Researcher: The target is a Cupin 2 conserved barrel domain protein from Pseudomonadota: MHRDEFLAALSSEGFNEVVTVTREPNVALDLHAHPFEAKALILEGNLTIRTGRTDDDARTYSAGDVFHLAANIEHSEQYGPEGVSYLVGRK

The starting antibody Fv, numbered sequentially along each chain, is: VH: EVQLVESGGGLVQPGGSLRLSCAASGLTISRRIMSWVRQAPGKGLEWVSVFYPGDETYNADSVKGRFTISRDNSKNTLYLQMNSLRAEDTAVYYCAREPLVSGEDVWGQGTTVTVSS VL: DIQMTQSPSSLSASVGDRVTITCRASQSIYDNLNWYQQKPGKAPKLLIYAADKLKSGVPSRFSGSGSGTDFTLTISSLQPEDFAIYYCQEDDYTSDVLTFGPGTKVDIK

The two are predicted to dock like this:
């Protein structure tokens, strides 16, 4: 998905806060949750998300991929060897 | 070691065209957010254009419609096609990889474009 | 487009002085701000990324702070090699542009 297309979709879906996130290579965030729904487009690098709902539910997202997390879903994050930059809408 | 080497600068008449090249080694251009940045003599840095890994491109308003950023992945090379050149386009042009959170930026040495009659 | 301003445009300081340079964005860019140092005839060199994170190999006398619209670069004890022009740049990818500030020149007094 292209950046402009994604930003337009977020606006139409009521995501009022959009943030650029850039993360260091090979770093991980331990299991956590946040009280907002998140929808993100990967711009550069890759990110692997593991949800707390299934032990083997891990997915890797790279440039052009979109991921979506409901509010309060427990997950962990692993950043790839080139790091990751992404746009995230929160609501 | 990561290197970016710009070329293609020179003296050109107003209304003319040039194509700048940026050859990369030690980094894969197609996987990075890549920019052209220019600096006019005695002036500050001005962002010119960006190329995203998803093949999207954006230009500064000052060059929109005249400049086109592109890349050739087989040559690992970024380009800036500059058309309808004006005296105010006179600058050193840098090719740069945008920094990640780890703070790794890479800049070339720059190539000089002079637009003069 | 995001507009970036810097203050002061220039300053004179002595070796050992504490130097503070500010940068302001026309809208919130959260922590998506970089600081560069540039010496004559050289490409810019990254000092600080993500507003407050020191690039590897940069002396600890450099520090960054701020978020949202107001940002500060501090040099805690100015050294002879720190006389240069300092630029802020936003890298907020919600914007089509990646704007540089106009620069702050730091001269020896």
């Amino acid at each position: 998905m292209h950046r402009d297309e994604f930003l337009a979709a977020l606006s139409s879906e009521g995501f009022n806060e959009v943030v650029t996130v850039t993360r260091e290579p090979n770093v991980a965030l331990d299991l956590h949750a946040h009280p907002f729904e998140a929808k993100a487009l990967i711009l550069e690098g890759n990110l692997t998300i593991r949800t707390g709902r299934t032990d083997d539910d891990a997915r890797t997202y790279s440039a052009g991929d979109v991921f979506h997390l409901a509010a309060n879903i427990e997950h962990s994050e692993q950043y790839g060897p080139e790091g990751v930059s992404y746009l995230v809408g929160r609501k | 070691e990561v290197q970016l080497v710009e070329s293609g600068g020179g003296l050109v008449q107003p209304g003319g065209s040039l194509r700048l090249s940026c050859a990369a080694s030690g980094l894969t251009i197609s996987r990075r957010i890549m920019s052209w940045v220019r600096q006019a003599p005695g002036k500050g840095l001005e962002w010119v254009s960006v190329f995203y890994p998803g093949d999207e491109t954006y230009n500064a308003d000052s060059v929109k419609g005249r400049f086109t950023i592109s890349r050739d992945n087989s040559k690992n090379t970024l380009y800036l096609q500059m058309n309808s050149l004006r005296a105010e386009d006179t600058a050193v042009y840098y090719c740069a990889r945008e920094p990640l959170v780890s703070g790794e930026d890479v800049w070339g040495q720059g190539t000089t474009v002079t637009v003069s009659s | 487009d995001i507009q970036m301003t810097q203050s002061p445009s220039s300053l004179s300081a002595s070796v050992g002085d504490r130097v503070t340079i500010t940068c302001r964005a026309s809208q919130s860019i959260y922590d998506n701000l970089n600081w560069y140092q540039q010496k004559p005839g050289k490409a810019p060199k990254l000092l600080i990324y993500a507003a407050d994170k020191l690039k590897s190999g940069v002396p600890s006398r450099f520090s960054g702070s701020g978020s949202g619209t107001d940002f500060t670069l501090t040099i805690s004890s100015l050294q002879p090699e720190d006389f240069a022009i300092y630029y802020c740049q936003e890298d907020d990818y919600t914007s089509d542009v990646l704007t540089f500030g106009p620069g702050t020149k730091v001269d020896i007094k």

Where does it sit?

Modeller: It covers the target's N-terminal H2, R3 and D4, strand residues including V18 to T22, L43 and E44, and loop residues E24, P25 and E82. All structures and binding outcomes here come from computation, not experiment.

Researcher: What does the first trial, VL Y93F in CDR-L3, do?

Modeller: It ranks about the same. Phenylalanine keeps the tyrosine's packing against target T20 and L43 and its backbone hydrogen bonds to R3 and T20, so the hydroxyl seems dispensable. VH S102 loses contact with target P25, and we keep the starting sequence.

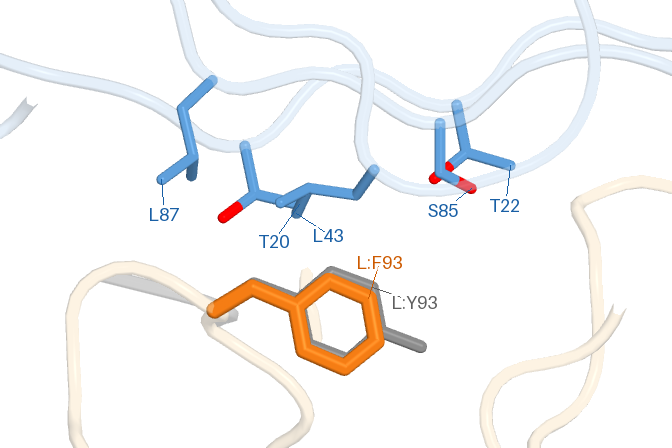
VL Y93F near target T20 and L43, with the old side chain gray, the new one orange and target residues blue. Throughout, dashed lines are the polar contacts of just the one model drawn; the text counts only contacts that most of the models share.

Researcher: And VH E56I in CDR-H2?

Modeller: Predicted binding is much weaker. The glutamate rests against target H2 and R3 and hydrogen-bonds to the backbone of R3 and D4. Isoleucine cannot accept those bonds, which may explain why the model finds no reliable placement.

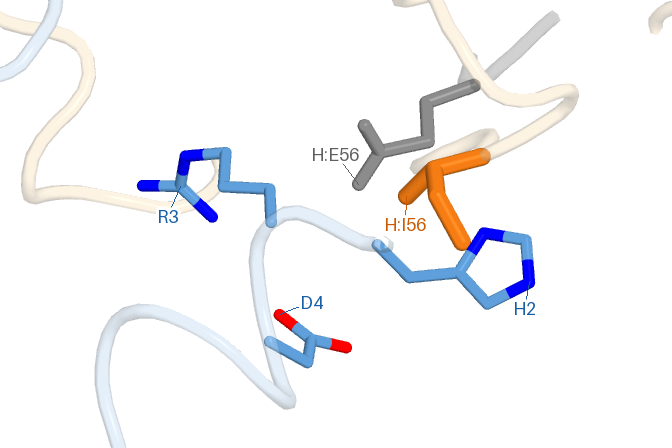
VH E56I beside target H2, R3 and D4.

Researcher: What about VH S102R in CDR-H3?

Modeller: Computed binding goes up, making this the working design. Both residues lie against target P25, so the contacts don't explain the gain. A positive charge may suit the nearby acidic E24 and E82.

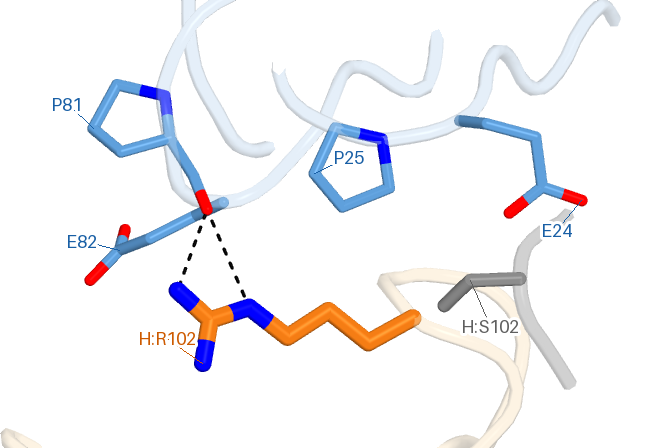
VH S102R near target E24, P25 and E82.

Researcher: On that background, VH R32K+P99V?

Modeller: The pair ranks lower. In CDR-H1, lysine keeps the arginine's salt bridge to target E82 but not its packing, while position 99 makes no lasting contact either way. VH E56 gains a salt bridge to target R3, but VH R31 loses E82 and VH Y52 loses L43. The trial doesn't separate the two substitutions.

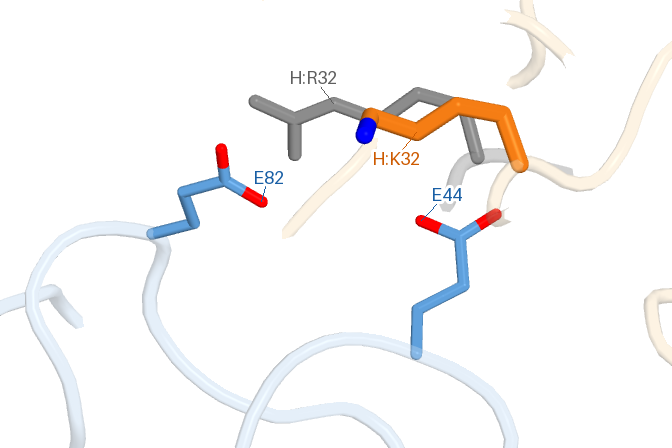
VH R32K with target E44 and E82.

Researcher: How does VH I33L+E56N+Y58F with VL Y49L fare?

Modeller: The modelled interaction gets far weaker, with no dependable pose. In the working design, VH I33 packs against target E44, VH E56 and Y58 hydrogen-bond to R3 and D4, and VL Y49 bonds to E24. Removing two hydroxyls and a charge may cost too many polar contacts, but no single substitution can be blamed.

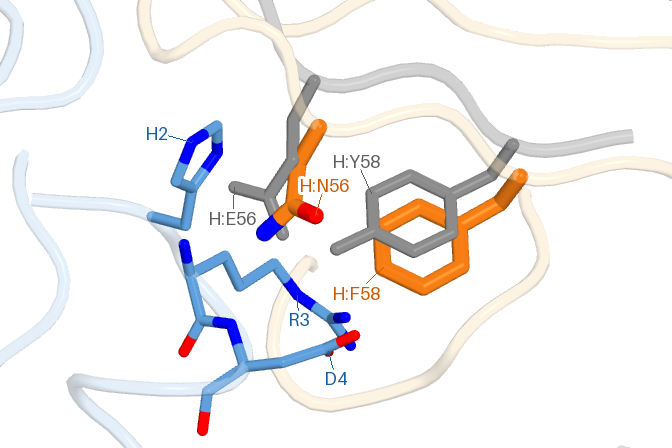
VH E56N+Y58F beside target H2, R3 and D4.

Researcher: And VH R31K+P99V?

Modeller: Computed binding goes down. The CDR-H1 arginine forms a salt bridge with target E82, whereas lysine only grazes E44. Position 99 still has no stable contact, though VH V101 picks up target V84. The lost bridge is a plausible cause, but P99V could contribute.

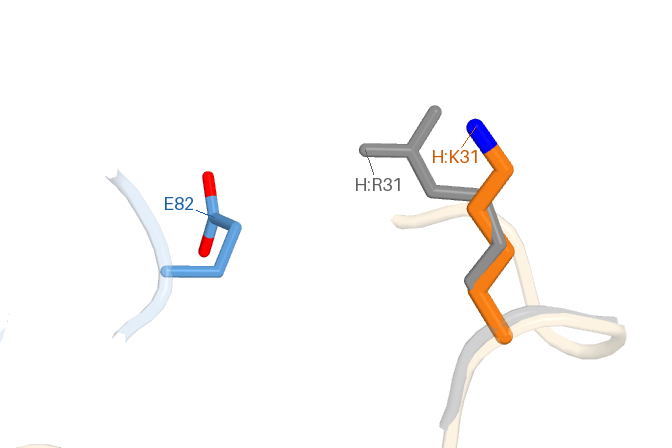
VH R31K with target E82.

Researcher: What happens with VH G54N in CDR-H2?

Modeller: Predicted binding is essentially unchanged, so the working design stays. Glycine just brushes target H2, while asparagine bonds to the M1 backbone and rests on G64. VH E56 loses its bond to the target D4 backbone, perhaps cancelling the benefit.

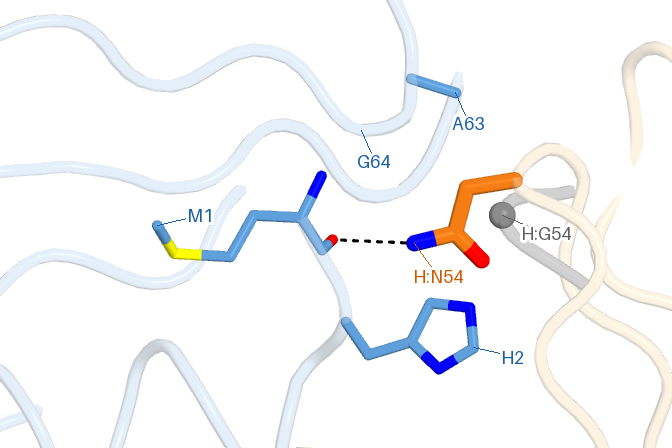
VH G54N among target M1, H2, A63 and G64.

Researcher: Next, VH R102I with VL N32F?

Modeller: That ranks far lower and yields no trustworthy pose. It removes the arginine lying against target P25 and the CDR-L1 asparagine that packs on T20 and bonds to its backbone. Hydrophobic side chains may be a poor match at either spot, or both.

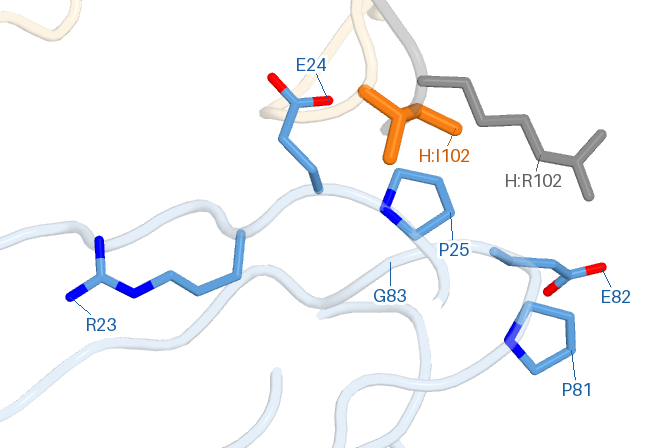
VH R102I, laid onto the earlier design's pose, near target E24, P25 and E82.

Researcher: What about VH R102K with VL Y49L?

Modeller: Predicted binding is much weaker. Lysine trades the arginine's contact with target P25 for packing and a salt bridge at E24, and VH R32 gains packing on E44. Leucine at the VL framework position loses tyrosine's hydrogen bond to E24 and makes no steady contact. Either substitution could be responsible, and a new salt bridge evidently guarantees nothing.

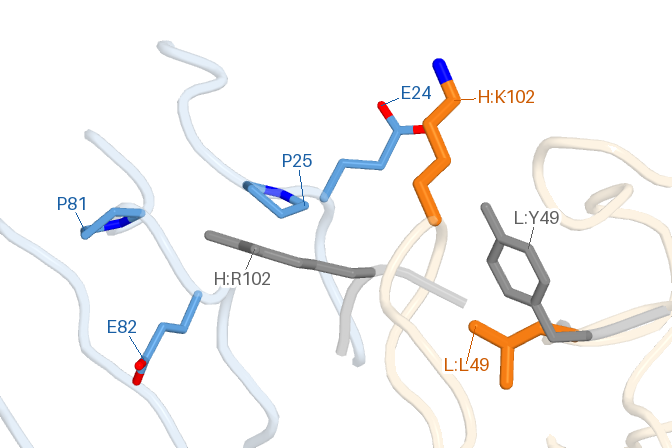
VH R102K and VL Y49L near target E24 and P25.

Researcher: And VL Y93E?

Modeller: Computed binding goes down sharply, and the model cannot place the antibody with confidence. Tyrosine and phenylalanine both cover target T20 and L43. Glutamate puts a charge against that largely nonpolar patch, so the ring is probably what counts.

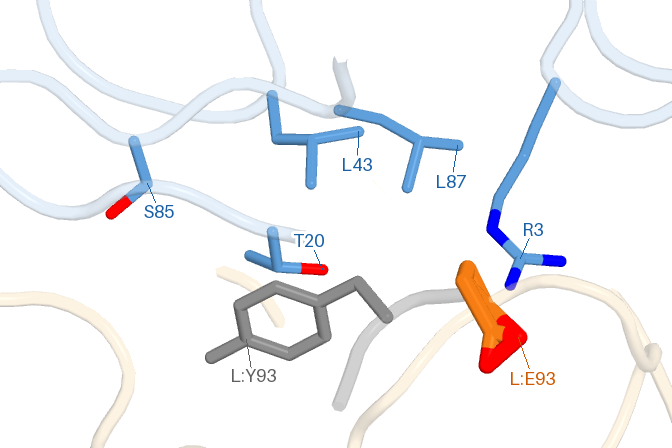
VL Y93E near target R3, T20 and L43.

Researcher: How about VH V101S in CDR-H3?

Modeller: The modelled interaction gets weaker. Valine packs against target E82 in the working design, while the smaller, polar serine hardly reaches T22. VH R102 gains contact with T22, and VL N32 loses its packing on T20. Some nonpolar bulk seems useful at 101.

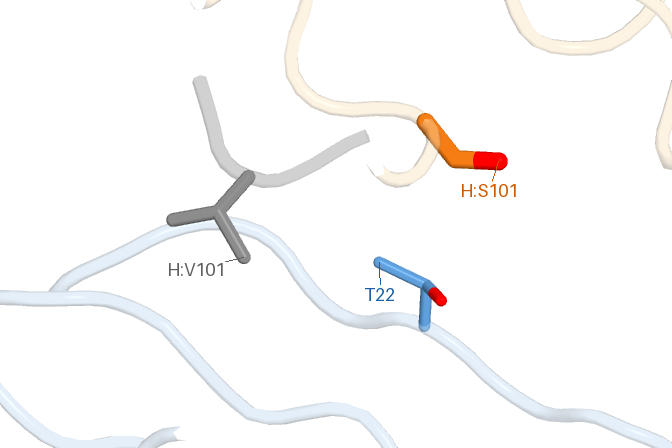
VH V101S near target T22, with the old binder laid onto the new pose.

Researcher: What does VL N32E do?

Modeller: It ranks lower. Asparagine donates a hydrogen bond to the target T20 backbone, which a charged glutamate cannot do, and the new side chain only skims T20. VH L100 gains target L43, but VL D92 and Y93 also lose their bonds to T20, suggesting that the local network loosens.

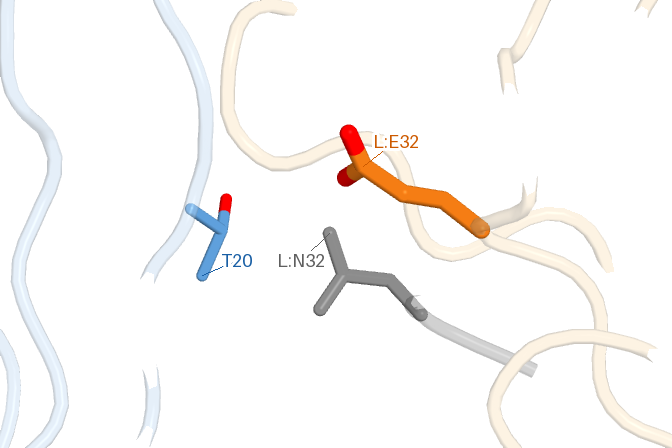
VL N32E beside target T20.

Researcher: And VH E56D with VL S95T?

Modeller: Predicted binding is stronger, and this becomes the working design. The shorter aspartate keeps the packing on target H2 and the bond to the R3 backbone. It gives up packing on R3 and the D4 backbone bond, which VH Y58 now makes, and no longer crowds D4's negative charge. Threonine in CDR-L3 keeps serine's backbone bond to R3. Reduced repulsion may outweigh some lost contacts at R3 and T20, though neither substitution is tested alone.

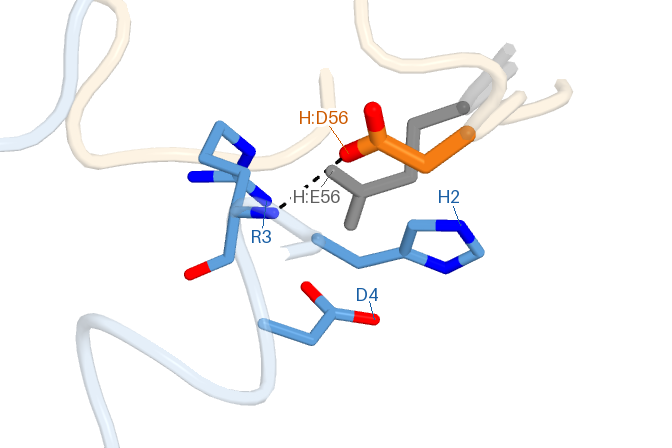
VH E56D beside target H2, R3 and D4.

Researcher: From there, VH R32K alone?

Modeller: Computed binding goes down. Arginine now bridges both target E44 and E82, while lysine holds only E82, and a new contact between VL T94 and target V19 doesn't compensate. Arginine's broader charged group probably suits two acids better.

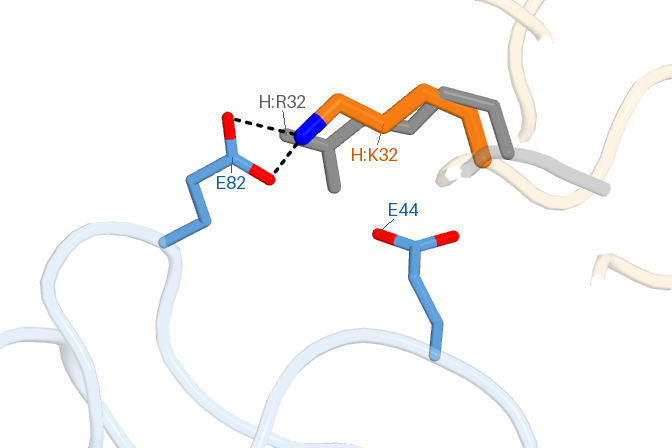
VH R32K with target E44 and E82.

Researcher: What about VH Y52F+G54N+L100A with VL Y93F?

Modeller: The modelled interaction gets stronger, and all four are carried forward. VH F52 keeps target L43 but leaves R3, VH N54 bonds to the M1 backbone, and VH A100 gives up leucine's contact with S85. VL F93 holds R3 and L43 and regains T20. Hydrogen bonds also form from VH D56 to target H2, VH Y58 to R3 and VL Y49 to E24, while VH R32 loses E44. G54N and Y93F were each neutral on earlier backgrounds, so the credit stays with the combination.

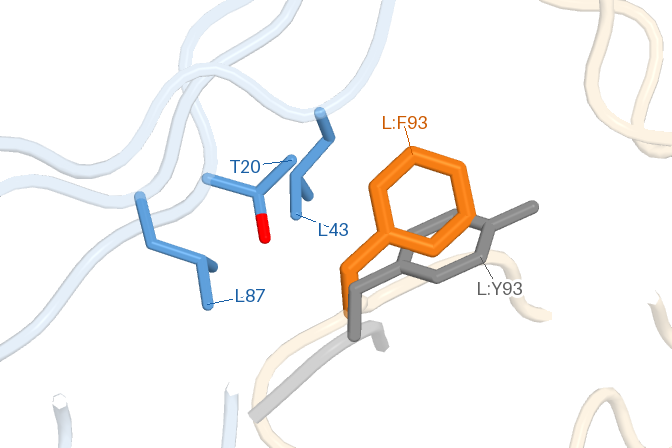
VL Y93F with target T20, L43 and L87.

Researcher: Which design is best overall?

Modeller: That one, carrying VH Y52F+G54N+E56D+L100A+S102R and VL Y93F+S95T. It ranks far higher than the start, with a moderately confident predicted interface: VH: EVQLVESGGGLVQPGGSLRLSCAASGLTISRRIMSWVRQAPGKGLEWVSVFFPNDDTYNADSVKGRFTISRDNSKNTLYLQMNSLRAEDTAVYYCAREPAVRGEDVWGQGTTVTVSS VL: DIQMTQSPSSLSASVGDRVTITCRASQSIYDNLNWYQQKPGKAPKLLIYAADKLKSGVPSRFSGSGSGTDFTLTISSLQPEDFAIYYCQEDDFTTDVLTFGPGTKVDIK

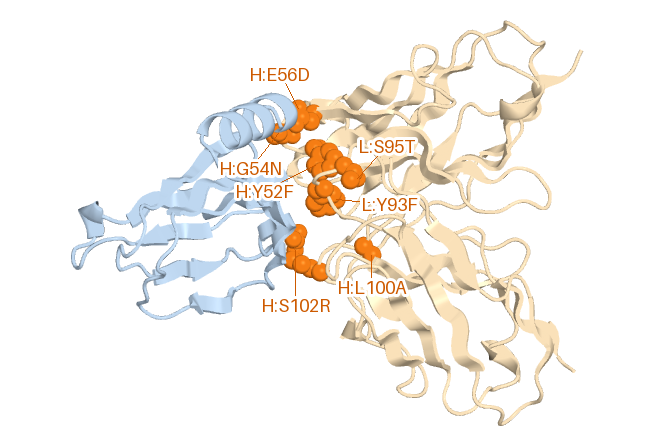
The final complex, with the target pale blue, the binder pale orange and side chains that differ from the start as orange spheres.

Researcher: So what does this target want from a binder?

Modeller: The predictions favor arginines facing target E44 and E82. In the best design, VH R31 pairs with E82, and VH R97 and R102 with E44. Arginine also beats lysine at VH 32. Target L43 and T20 suit aromatic rings at VH 52 and VL 93, with valine at VH 101 near T22. The target's N-terminus suits an acid at VH 56, supported by VH Y58 and VL D96 around R3.

The predictions also favor keeping VL N32 and, less certainly, the VL Y49 hydroxyl that meets target E24. They argue against isoleucine at VH 56, serine at VH 101, glutamate at VL 32 or 93, and treating lysine as interchangeable with arginine.